The surface this binder covers is mostly an extended strand at the C-terminal end of its target, a DUF1310 family protein from Streptococcus iniae. The strand offers backbone hydrogen-bonding groups and a run of leucines and isoleucines. Our 64-residue minibinder lays its own first strand alongside it.

Target sequence: MLIAVGIVIGGHKLQEKREYDQMVEIVESKEAKLVFEKTIFNIEPKAFKDGAIIQKYEINKDSIKQNPMGGINVTLIINNDKTLKIYSLLNRESDGKLVEILSIILCK

Starting binder: EPDMIFMNFYLGKMSPKRYYRRADRIYDSTRKAFDNEGYEPAAPPVYKPKNGYLNLHFRRKPPQ

Backbone model:
């Protein structure tokens, strides 16, 4: 009984880690980079160029979580500035393409 | 607490009639939720029915 319970608990932890690693792979993919860049260019068409407000973004890996309604939640930090954040909900369309269902841009 | 909130919703492809009905439903519920948090619309909704997008803009309510 105790050995079987230990195996079930260990199995749940391995499954959670596997699911997180799969989400990280998607969020850090080239496909996701294009999705995030599209959002950023919609905000600022000249982003990343000299003189632009948006110079860089980073994925907050600790923010990566499964959305209960489907898809992946992830937060982007703009310019290493914790007051400039983009909350993103990623999901796949029926044809398998990755899309951003919702983005929320927060600034101070 | 942010001063400005910009939201970009992807509603998908649909007829224009269905699009505006869904977009207005999203706007009304979002406006009410942010009103409770001290935010008001900074601009009218930006409707993008051809692409299936909706942009909403909110700002912190003035003091008093």
């Amino acid at each position: 009984m105790l050995i079987a319970v230990g195996i079930v608990i260990g199995g749940h932890k391995l499954q959670e880690k596997r699911e997180y690693d799969q989400m990280v792979e998607i969020v850090e993919s080239k496909e996701a980079k294009l999705v995030f860049e599209k959002t950023i260019f919609n905000i600022e068409p000249k982003a990343f160029k000299d003189g632009a407000i948006i110079q860089k973004y980073e994925i907050n890996k600790d923010s990566i979580k499964q959305n209960p309604m489907g898809g992946i939640n992830v937060t982007l930090i703009i310019n290493n500035d914790k007051t400039l954040k983009i909350y993103s909900l990623l999901n796949r369309e029926s044809d398998g393409k990755l899309v951003e269902i919702l983005s929320i841009i927060l600034c101070k | 607490e942010p001063d400005m909130i910009f939201m970009n919703f992807y509603l998908g492809k649909m007829s224009p009639k269905r699009y505006y009905r869904r977009a207005d439903r999203i706007y009304d519920s979002t406006r009410k939720a942010f009103d409770n948090e001290g935010y008001e619309p900074a601009a009218p909704p930006v409707y993008k029915p051809k692409n299936g997008y909706l942009n909403l803009h909110f700002r912190r309510k003035p003091p008093q």

Binder residues 3 to 10 run antiparallel to the target, pairing with the backbone of its C107, I105, S103 and I101. All structures and outcomes here are computed; none comes from an experiment. Each candidate makes a few swaps in the baseline, the best design so far, and is compared with it. Swaps always refer to binder residues.

Problem: What does D3->I + Y10->I do to the starting design?

Solution: It ranks far worse, with no reliable placement on the target. D3 lay against the target's K108, while Y10 hydrogen-bonded to its E93 and rested on I101. Isoleucine has neither aspartate's charge nor tyrosine's ring and hydroxyl, so either loss could matter.

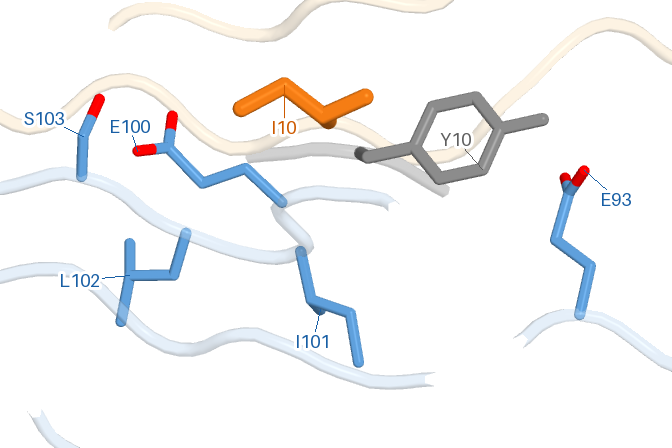
Y10->I near target E93 and I101, with the old side chain gray, the new one orange and target residues blue. Only one of the repeated predictions is pictured each time, with dashes for its possible hydrogen bonds; the text follows the consensus of the predictions, so the two can differ.

Problem: How does D3->E + F9->V + Y10->F fare?

Solution: Predicted binding is greatly reduced. E3 keeps the contacts of D3, but V9 only grazes the target's L102, where phenylalanine sat snugly. F10 lies against target E93, V99 and I101, yet has no hydroxyl to bond with E93. New contacts elsewhere apparently cannot compensate.

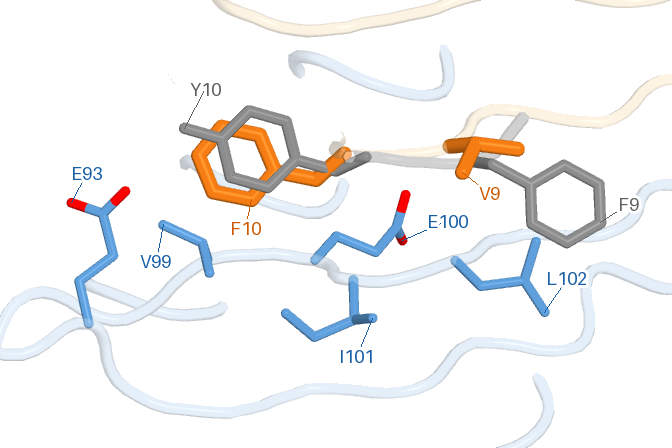
Y10->F and F9->V beside target E93, V99, I101 and L102.

Problem: What about P2->A + F9->R + R60->K?

Solution: Predicted binding is essentially unchanged. A2 still meets the target's L106, and position 60 has no lasting target contact. R9 reaches L102, probably with its long hydrocarbon stem, hinting that reach matters there.

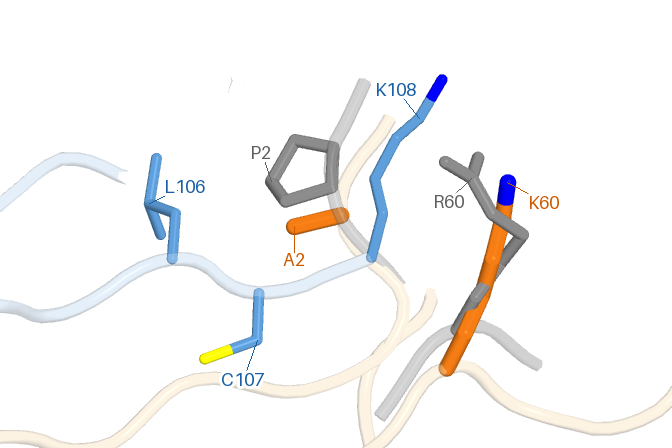
P2->A and R60->K, shown with target L106, C107 and K108.

Problem: Where does E1->R + M7->Y leave us?

Solution: The candidate is predicted to bind much more weakly. Position 1 only brushes the target's K108 either way, and Y7 adds target L102 to methionine's contact with I104. These contacts don't explain the drop, though placing a positive charge near K108 might contribute.

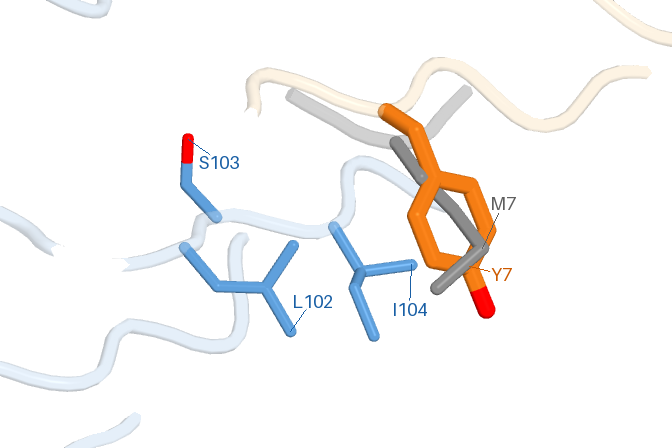
M7->Y next to target L102, S103 and I104.

Problem: How does P2->T + M7->F compare?

Solution: It ranks about the same. T2 takes over proline's contact with target L106, and F7 takes over methionine's with I104. A hydrophobic ring evidently fits at position 7.

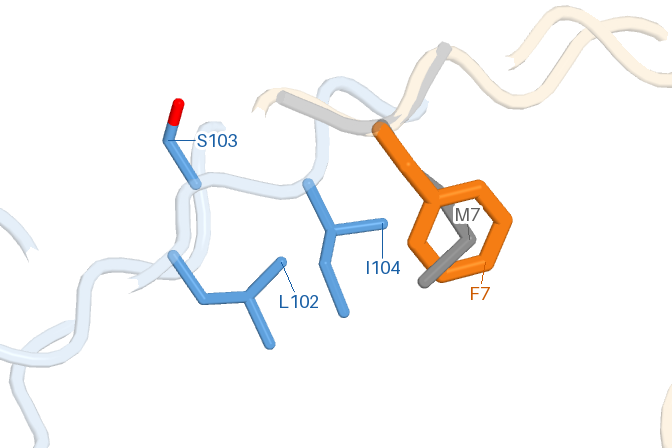
M7->F alongside target L102, S103 and I104.

Problem: What happens with M4->E + F6->R?

Solution: Predicted binding holds steady. E4 keeps the backbone bond to target C107, and R6 both pairs with and leans on I105, as phenylalanine did. Backbone bonds use no side-chain atoms, which may explain the tolerance for charge.

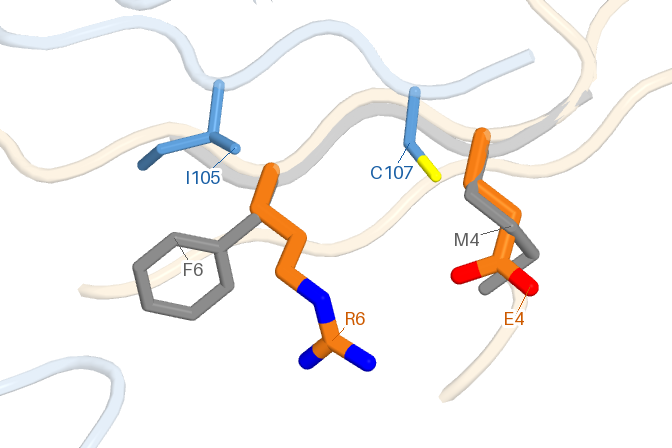
F6->R and M4->E opposite target I105 and C107.

Problem: What is the effect of D3->Y + M4->A + M7->N?

Solution: These swaps are predicted to destabilize the complex severely, and its geometry becomes uncertain. D3 and M4 paired with the target's C107, and M7 covered I104. Asparagine is a poor partner for isoleucine, and both it and alanine favor strands less than methionine does, but no single swap can be blamed.

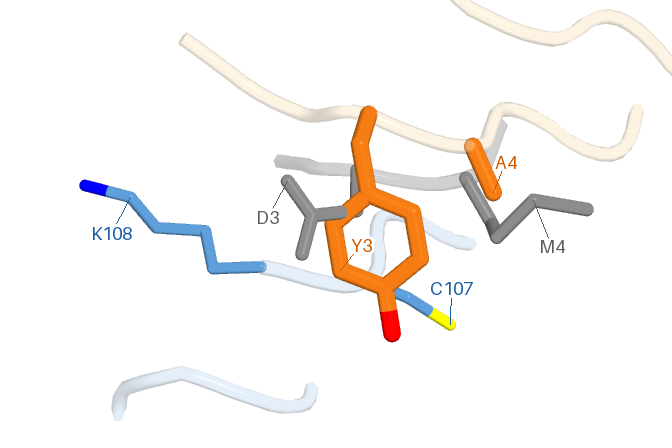
D3->Y and M4->A by target C107 and K108.

Problem: How about M4->E + F9->W?

Solution: Predicted binding is improved, making this the new baseline. E4 preserves the backbone bond to target C107, W9 sits on L102, and the binder's F6 now also touches C107. Tryptophan's broader ring may cover the leucine better, although it is not tested alone.

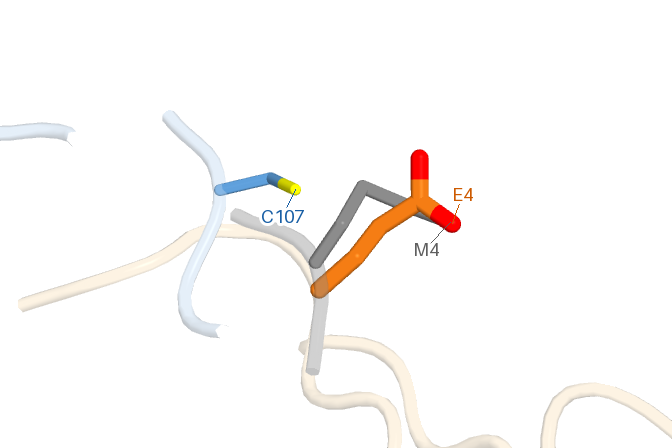
M4->E across from target C107.

Problem: What follows from W9->I + T30->I + K50->D?

Solution: The design ranks worse. I9 makes only glancing contact with target I101 and L102, and the binder's M7 loses a contact it had with L102. Positions 30 and 50, in a helix and a loop, have no consistent target contact, so the shorter side chain at 9 is the likeliest cause.

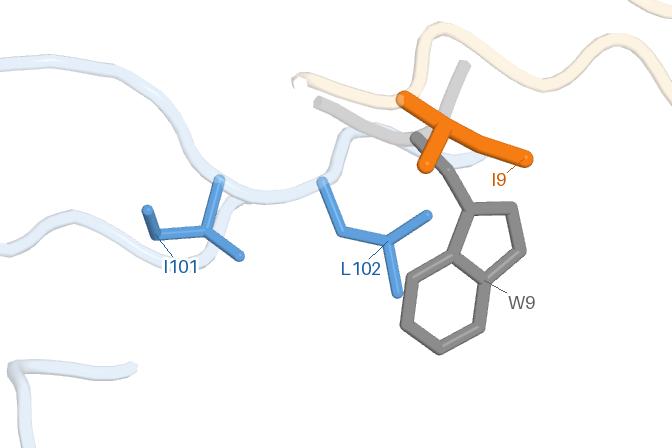
W9->I near target I101 and L102.

Problem: What does P2->A + D3->A + F34->M bring?

Solution: This candidate is predicted to bind more tightly, and all three swaps enter the baseline. A2 still touches target L106, while A3 retains the C107 backbone bond and the K108 contact, so an acid is not required there. Helix position 34 stays off the interface. The contacts leave the gain unexplained: the binder's F6 even stops packing against I105, and M7 against L102.

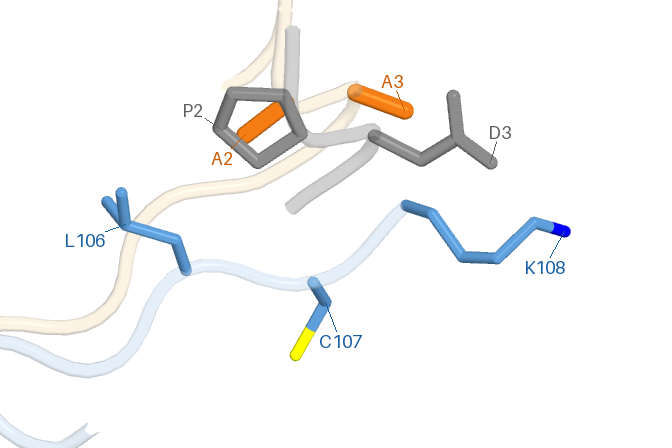
D3->A and P2->A along target L106, C107 and K108.

Problem: How does E4->Q + I5->V perform?

Solution: Its rank scarcely moves. Q4 pairs with target C107 just as glutamate did, suggesting that charge matters little here. V5, like isoleucine a branched, strand-friendly residue, still reaches L106.

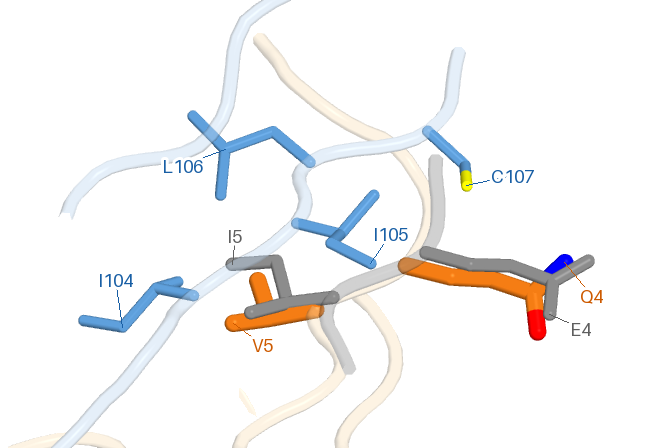
E4->Q and I5->V facing target I104 through C107.

Problem: And P16->E + N36->S?

Solution: Predicted binding is sharply reduced. Both positions lie in the binder's helix, with no persistent target contact before or after, and F6 actually regains target I105. The interface offers no explanation; an effect on the binder's own fold is possible.

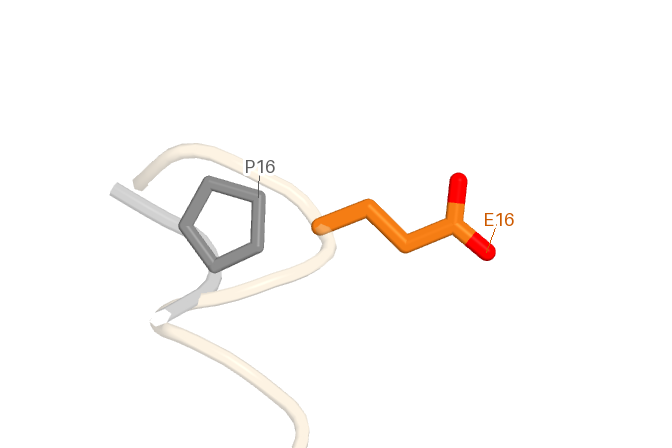
P16->E, with no target residue close enough to draw.

Problem: What comes of F6->W + Y10->I?

Solution: The candidate ranks far worse and lacks a trustworthy binding arrangement. F6 rested on target C107, while Y10 covered E93, V99 and I101 and hydrogen-bonded to E93. Tryptophan might crowd its site, but a second steep drop involving isoleucine at 10 points toward the missing tyrosine.

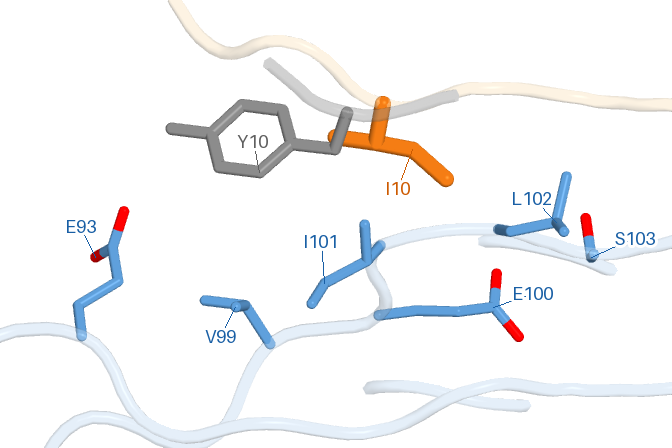
Y10->I amid target E93, V99 and I101.

Problem: How does the complex respond to M7->F + W9->V?

Solution: The pair is predicted to destabilize it substantially. F7 keeps the contact with target I104, but V9 hardly reaches L102, and new hydrogen bonds from the binder's N8 to E100 and S103 bring no rescue. Since F7 was tolerated earlier, suspicion falls on the short valine.

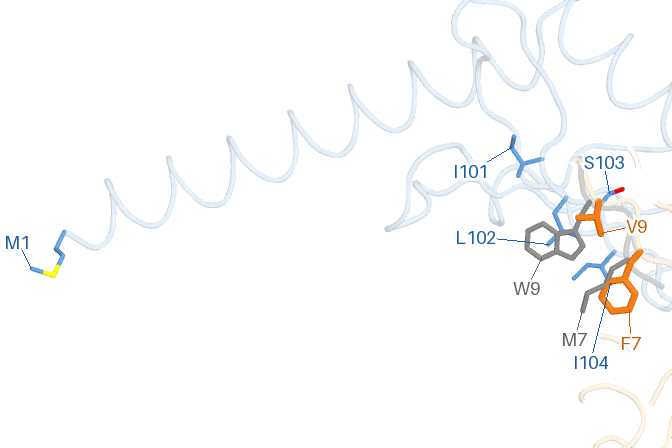
M7->F and W9->V beside target I101, L102 and I104.

Problem: What does A2->P + F6->R change?

Solution: Predicted binding is reduced. Proline meets target L106 as alanine did, and R6 keeps its backbone bond but packs against I105 instead of C107. Losing that C107 contact could matter, as could the stiffer proline. R6 was tolerated in the starting design, so context may count.

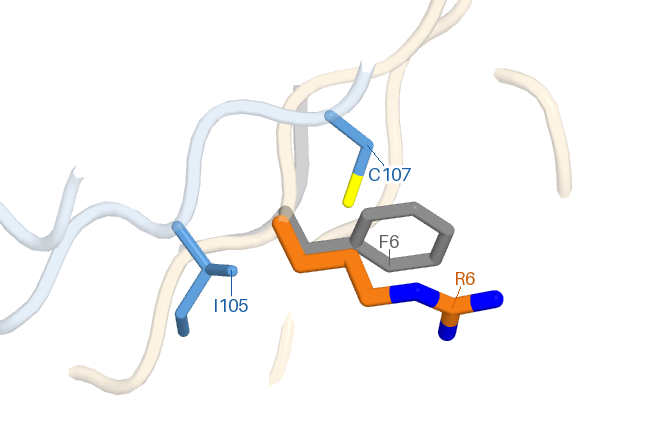
F6->R near target I105 and C107.

Problem: What results from I5->V + Y10->P?

Solution: The design is predicted to bind far more weakly. The binder shifts position, V5 loses target L106, and P10 holds none of tyrosine's contacts with E93, V99 and I101. V5 was tolerated before, so proline is the likelier cause: it lacks the backbone NH used in strand pairing, as well as the aromatic ring and hydroxyl.

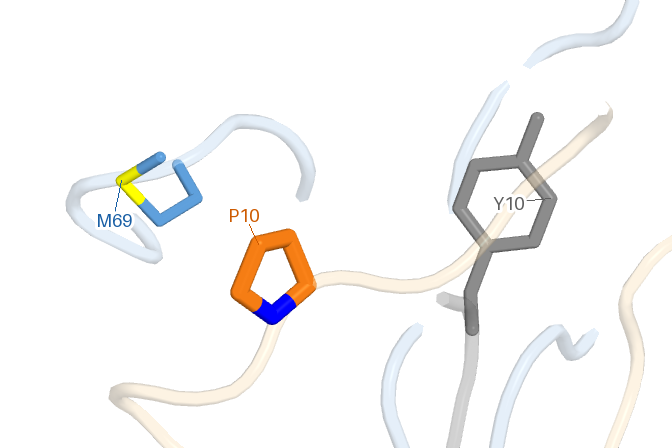
Y10->P with target M69, the old binder superimposed on the new pose.

The best design overall carries P2->A + D3->A + M4->E + F9->W + F34->M. It ranks far better than the start and has a confidently predicted interface, which includes a hydrogen bond from the binder's Y53 to target K38.

Final binder: EAAEIFMNWYLGKMSPKRYYRRADRIYDSTRKAMDNEGYEPAAPPVYKPKNGYLNLHFRRKPPQ

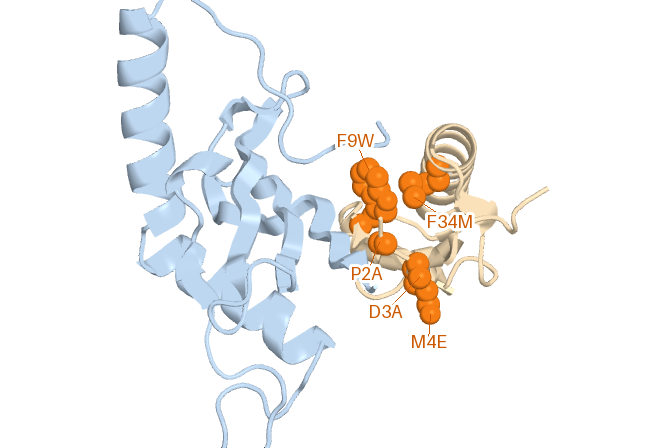
The final complex, with the target pale blue, the binder pale orange and side chains that differ from the start as orange spheres.

For this target, the predictions favor an unbroken binder strand, with positions 3, 4, 6, 8 and 10 bonding to the backbone of target C107, I105, S103 and I101. They favor tyrosine at 10, covering V99 and I101 while bonding to E93; every candidate replacing it ranks far worse, though always with other swaps present. Position 9 appears to need a large side chain that reaches L102, with tryptophan in the best design.

Hydrophobic residues suit the positions between: isoleucine or valine at 5 for L106, phenylalanine at 6 for C107, and methionine or phenylalanine at 7 for I104. Alanine is enough at 2 and 3, and position 4 accepts varied side chains. The predictions argue against short branched residues at 9 and 10 or proline at 10, and suggest caution with tyrosine or asparagine at 7 and with helix swaps, even away from the interface.